The starting design is a 67-residue helical minibinder set against a Ubiquitin Mut7-C domain-containing protein from Eubacterium, or possibly one domain of it.

Starting design: PAYEKIIKELFDELFVAFLDYVLDNESKMSAKEFKERMRILSRIEKLGKKDPKKALEILIRFFFENQ

Target: MNKEDDMHVSIYPRGSLEKYFGFEKETALEVPEDLTVEALFKVIGFEWESCTSFGFAAVNGKRVCINSPLKAGDVVKIYPRISGG

Backbone model:
Amino acid sequence: MNKEDDMHVSIYPRGSLEKYFGFEKETALEVPEDLTVEALFKVIGFEWESCTSFGFAAVNGKRVCINSPLKAGDVVKIYPRISGG
Amino acid sequence: PAYEKIIKELFDELFVAFLDYVLDNESKMSAKEFKERMRILSRIEKLGKKDPKKALEILIRFFFENQ
Repeated sequence: MNKEDDMHVSIYPRGSLEKYFGFEKETALEVPEDLTVEALFKVIGFEWESCTSFGFAAVNGKRVCINSPLKAGDVVKIYPRISGG
Repeated sequence: PAYEKIIKELFDELFVAFLDYVLDNESKMSAKEFKERMRILSRIEKLGKKDPKKALEILIRFFFENQ
């Protein structure tokens, strides 16, 4: 009945993004299968395109692009923009 | 060709690992030290887009020198 909601992923904001999201730790979510990083951001209401603090996402220690697919058990870490200078 | 892909993958993984290390240890360093390490990582990330091999070499040097 809820095959689309069988997948569990986690989101983990890092650094200054912890204050942006208002939570300090990895947060588990139940989401549809074949969700992308972009779709996950939409589910949680994260407006990454307008967020100047947003840098990149990584899954299982590897940087990913916004259209990367997710699988069950993935931890999506969100890193702040790294400013030089 | 195959080496370039491997180097890029190694750089990306090591970069994320070192960035996590710096973020996890912010409370153990001064604000000045943290900002400097983040600045260096930013420069390495930009270089990694143009020359992943050189960026990987610099990242490795930086990591070992600041252990």

Helix 1 supplies most of the interface. Its F15, V16, L19 and L23 cover a hydrophobic patch formed by target F56 and Y79, in strands, and I82, in a loop. Salt bridges flank the patch: binder D20 pairs with target R14 and K77, D24 with target R14, and E13 with target K62. From helix 2, S42 and E45 reach target I82 and R63, respectively.

All structures here are computed, and each effect on binding is judged from a prediction model's rating of the interface, not measured. Each mutant alters the incumbent, the best binder so far.

## Mutant 1

What does D20A+S42T do?

Result: A predicted loss. A20 still rests on target Y79, but cannot hydrogen-bond to it or pair with target R14 and K77. T42 loses serine's hydrogen bond to the target I82 backbone, and the binder shifts.

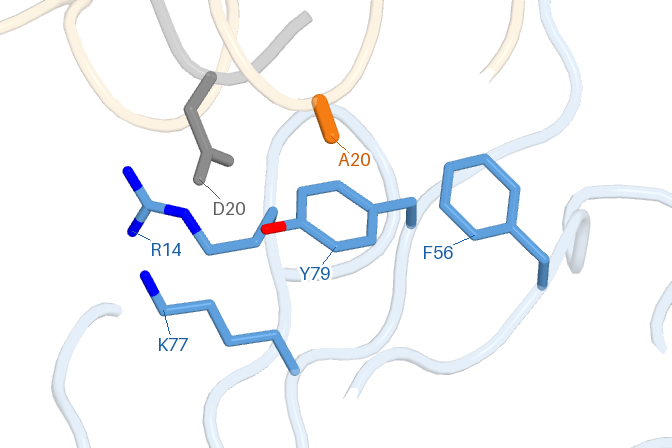
D20A beside target R14, F56, K77 and Y79, with the old side chain gray, the new one orange and target residues blue. In every panel, a dashed line is a polar contact in that particular model; the text follows the consensus of the predictions, so the two can differ.

## Mutant 2

How does S42G+E45Q+K53E+F64K fare?

Result: A predicted gain makes this the incumbent. The contacts do not explain it: G42 gives up the hydrogen bond to target I82, Q45 gives up the salt bridge to target R63, and both helix 3 mutations lack steady contacts.

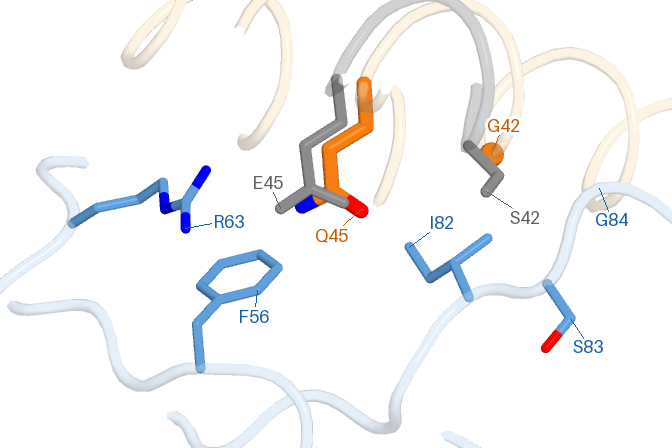
S42G and E45Q with target F56, R63 and I82 to G84.

## Mutant 3

What follows from L19A+D24E+R39Q+G42N?

Result: The prediction is a loss. Alanine loses L19's contacts with target F56, Y79 and I82, which may outweigh the rest: E24 keeps its salt bridge, Q39 hydrogen-bonds to the target G84 backbone, and N42 meets target S83.

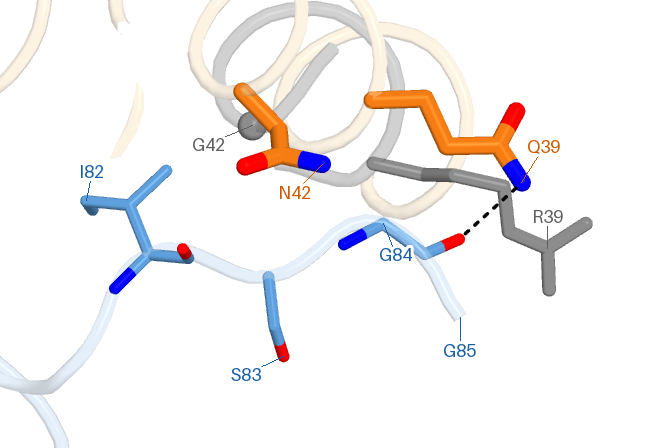
G42N and R39Q beside target I82 to G85.

## Mutant 4

How does F15M+L19Q+L41Y+Q45Y compare?

Result: It brings a large predicted loss. M15 leaves target F56 and I82, and polar Q19 retains only target Y79. Although Y41 reaches target I82, the hydrophobic patch is probably less well covered.

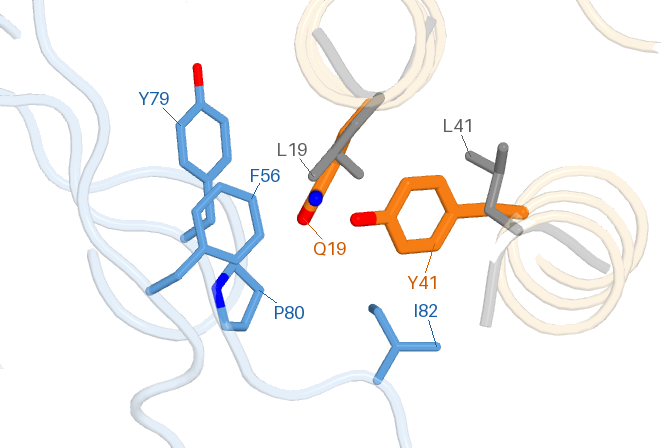
L19Q and L41Y with target F56, Y79, P80 and I82.

## Mutant 5

What happens with E13W+V16H+D20W+R39H?

Result: A large loss is predicted, and the binder cannot be placed reliably. Tryptophans replace two salt-bridging acids and histidine replaces the central valine, so lost charge pairing and crowding are both plausible causes.

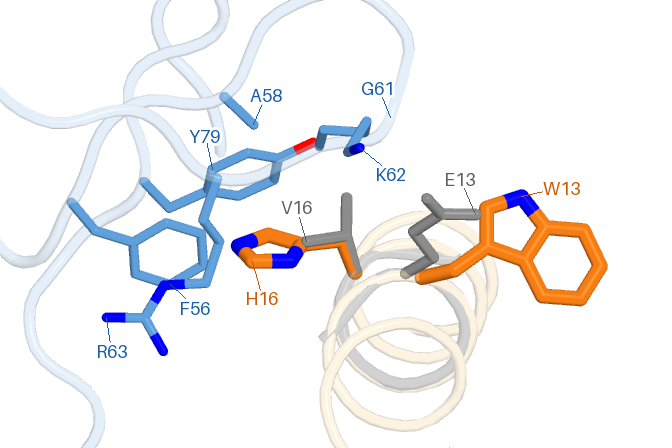
E13W and V16H laid onto the incumbent's pose, near target F56, K62, R63 and Y79.

## Mutant 6

Where does D12E+F15H+R39E+L41Y lead?

Result: To a predicted loss. E12 adds a salt bridge and a backbone hydrogen bond to target R63, but H15 loses target I82 and E13 loses its salt bridge to target K62. The new polar contacts apparently do not compensate.

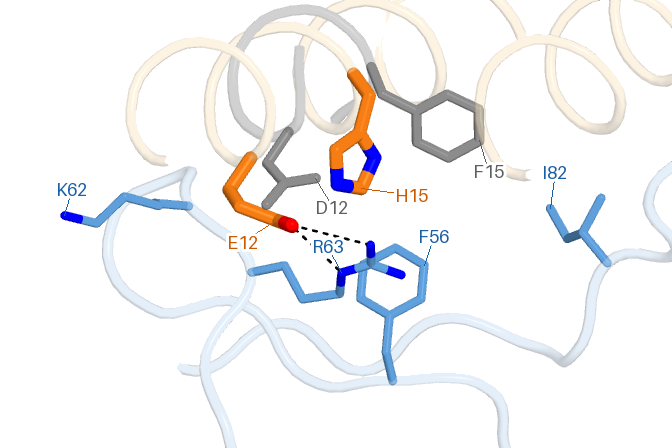
D12E and F15H with target F56, K62, R63 and I82.

## Mutant 7

What does L19M do alone?

Result: It gives a predicted loss. Methionine keeps target Y79 and I82 but misses target F56. Both side chains are hydrophobic, so leucine's branched shape seems to matter.

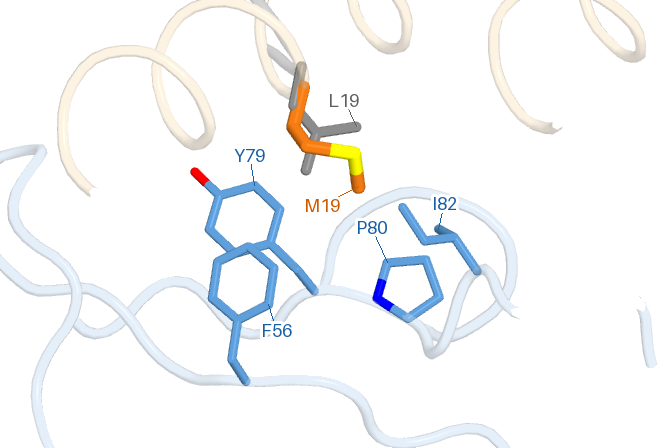
L19M among target F56, Y79, P80 and I82.

## Mutant 8

What does V16P do alone?

Result: A gain is predicted, and P16 is carried forward. It keeps target F56, R63 and Y79 and trades target G61 for A58. Binder D12 gains a salt bridge and a backbone hydrogen bond to target R63, while E13 loses its salt bridge. Proline usually disrupts helices, but here it may reseat helix 1 favorably.

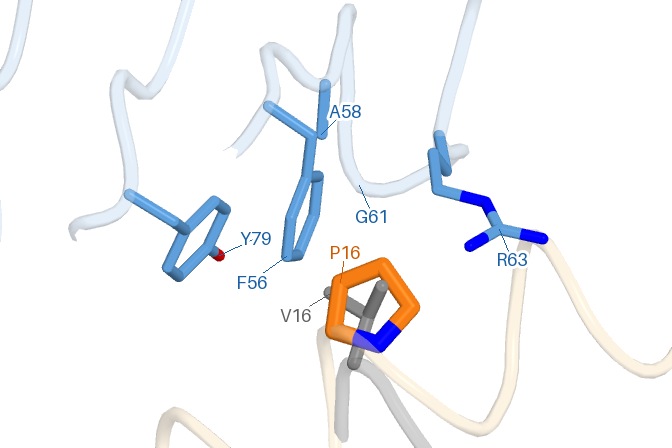
V16P among target F56, A58, G61, R63 and Y79.

## Mutant 9

How does E9R+R39I+L41Y+R43K fare?

Result: The predicted loss is large. Y41 lies against target F56 and I82, while binder L19 loses both and F15 loses the latter. The bulky ring may compete with helix 1, though the other three mutated positions also lose contact.

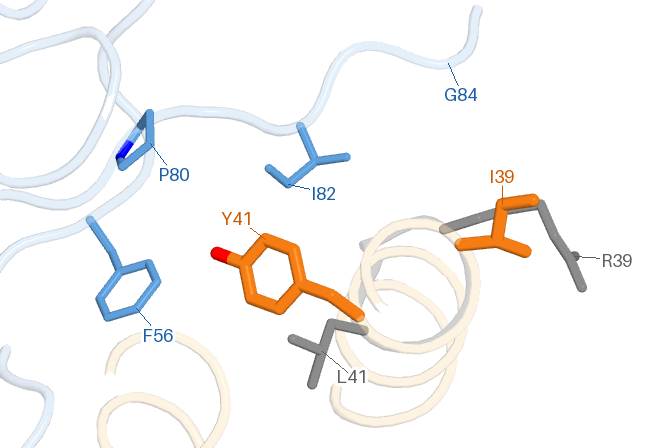
L41Y and R39I with target F56, P80, I82 and G84.

## Mutant 10

What comes of F11L+E13R+R39E+K46S?

Result: Predicted binding is essentially unchanged, and the incumbent stays. R13 adds a hydrogen bond to the target N60 backbone, while S46 loses one to target G85 and L11 only grazes target R63. These effects may cancel.

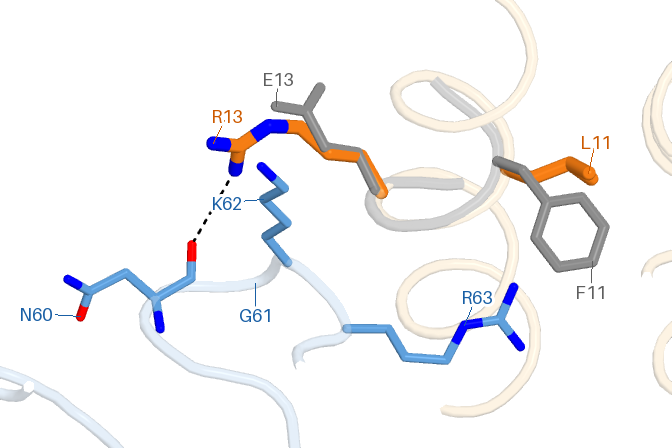
E13R and F11L beside target N60 to R63.

## Mutant 11

How does E9S+L41V compare?

Result: It becomes the incumbent with a predicted gain. S9 hydrogen-bonds to target K62, where glutamate only made contact. V41 sits against target I82, which leucine just brushed, and binder Q45 joins it. Smaller side chains may allow a closer fit.

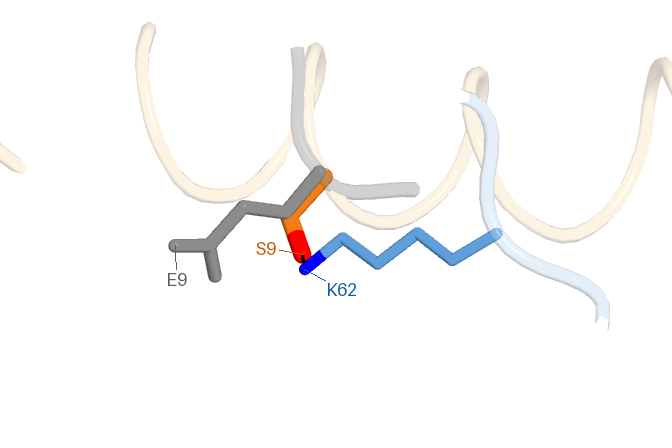
E9S beside target K62.

## Mutant 12

What happens with P16M+L23I+Q45L+K46R?

Result: A large predicted loss. M16 loses target R63, and binder S9, F11 and D12 shed contacts with target K62 or R63. The longer side chain may lift this part of helix 1, but its effect is not isolated.

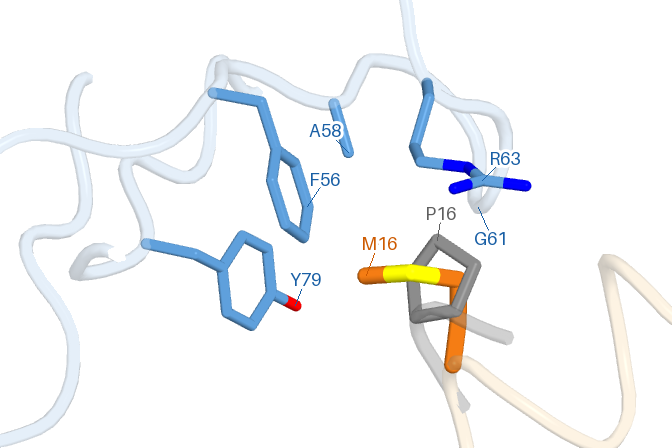
P16M among target F56, A58, G61, R63 and Y79.

## Mutant 13

What does D20E+D24T+G42L+K49S bring?

Result: A loss is predicted. E20 keeps aspartate's partners, but T24 reduces the salt bridge with target R14 to a hydrogen bond. L42 settles on target I82 as binder L19 leaves it, suggesting competition for that residue.

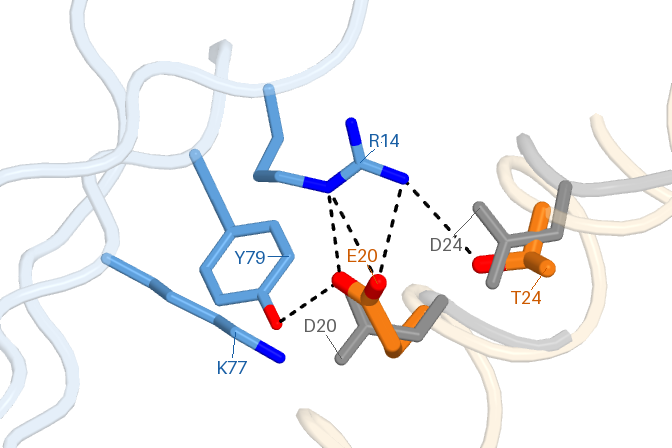
D20E and D24T with target R14, K77 and Y79.

## Mutant 14

How does P16D fare alone?

Result: It causes a large predicted loss. D16 forms a salt bridge with target R63 but loses target Y79, and binder S9, F11 and D12 again shed contacts. A charge probably suits this largely hydrophobic site poorly.

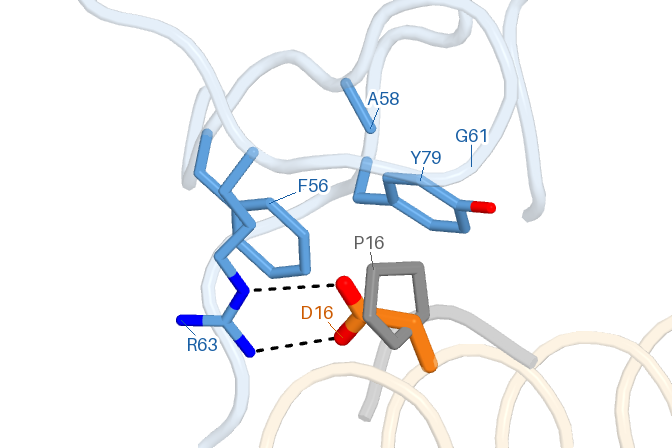
P16D among target F56, A58, G61, R63 and Y79.

## Mutant 15

Where does P16I+D20Y+V41G+Q45K lead?

Result: To a large predicted loss, with no dependable pose to inspect. Losing the proline, the acid facing target R14 and K77, or the valine against target I82 could each contribute.

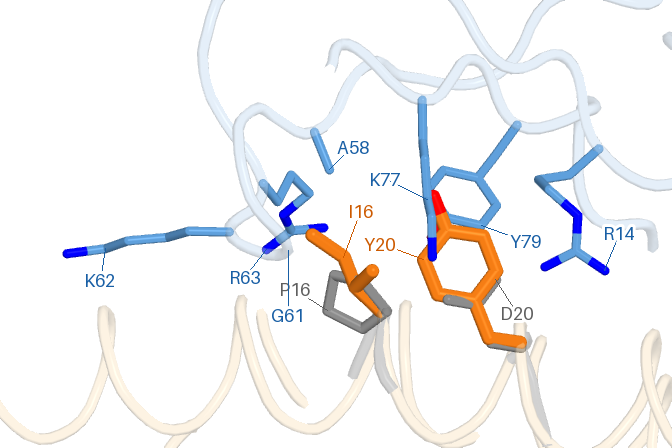
D20Y and P16I laid onto the incumbent's pose, near target R14, R63, K77 and Y79.

## Mutant 16

What follows from F11I+D12S+F15I+L23Q?

Result: The prediction is a large loss. Target R63 loses its salt bridge to binder position 12 and its packing with positions 11 and 16, while Q23 only skims target R14 and G15. Both ends of the interface appear to loosen.

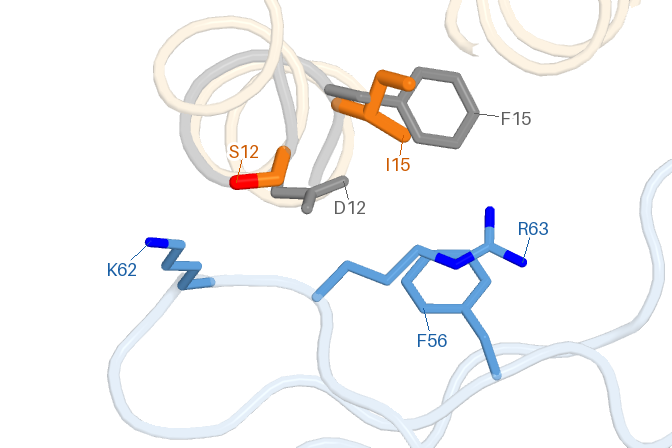
D12S and F15I with target F56, K62 and R63.

## Mutant 17

How does A2M+I7V+E13R+R37N compare?

Result: A predicted gain, and all four mutations are kept. R13 stays against target K62 and adds a hydrogen bond to the target N60 backbone; the other three make no steady contact. That bond may help, but mutant 10 had it without a predicted gain, so the cause is uncertain.

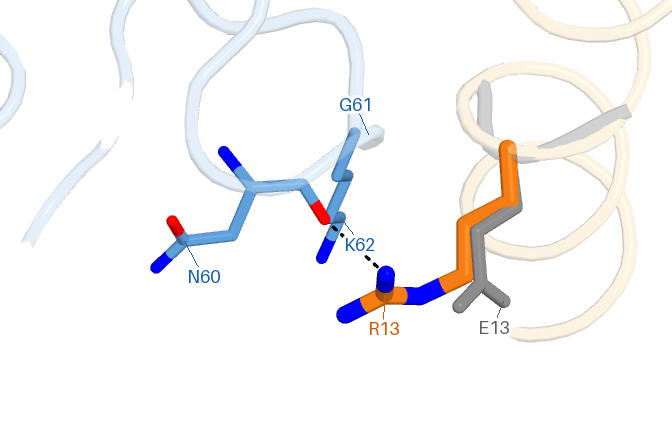
E13R beside target N60, G61 and K62.

## What the target wants

Mutant 17 is the best design overall, a large predicted gain over the start, with a confidently modelled interface. It combines the mutations of mutants 2, 8, 11 and 17.

Final design: PMYEKIVKSLFDRLFPAFLDYVLDNESKMSAKEFKENMRIVGRIQKLGKKDPEKALEILIRFFKENQ

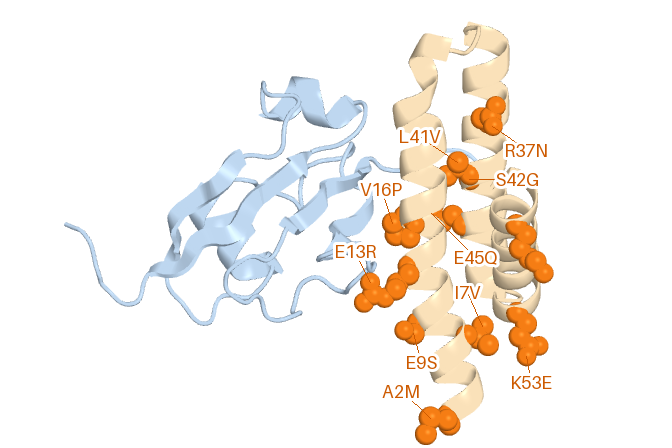
The final complex, with the target pale blue, the binder pale orange and side chains that differ from the start as orange spheres.

The predictions favor a closely fitted hydrophobic face on helix 1, with F15, P16 and L19 covering target F56, Y79 and I82. Single mutations give the firmest evidence: proline outperforms valine and aspartate at 16, and leucine outperforms methionine at 19.

Around this face, they favor acids opposite the target's basic residues: D12 for target R63, D20 for target R14 and K77, and D24 for target R14. Binder F11 and L23 add packing at either end, and R13 reaches the target backbone. On helix 2, small residues such as V41 and G42 seem to suit the loop around target I82. These preferences are less certain because they come from combined mutations.

The predictions argue against a charge at binder position 16 and, more tentatively, against removing the acid at 20, putting small or polar residues at 15 or 19, or adding bulk at 41 or 42. They tend not to reward a new salt bridge or hydrogen bond that comes at the cost of the central packing.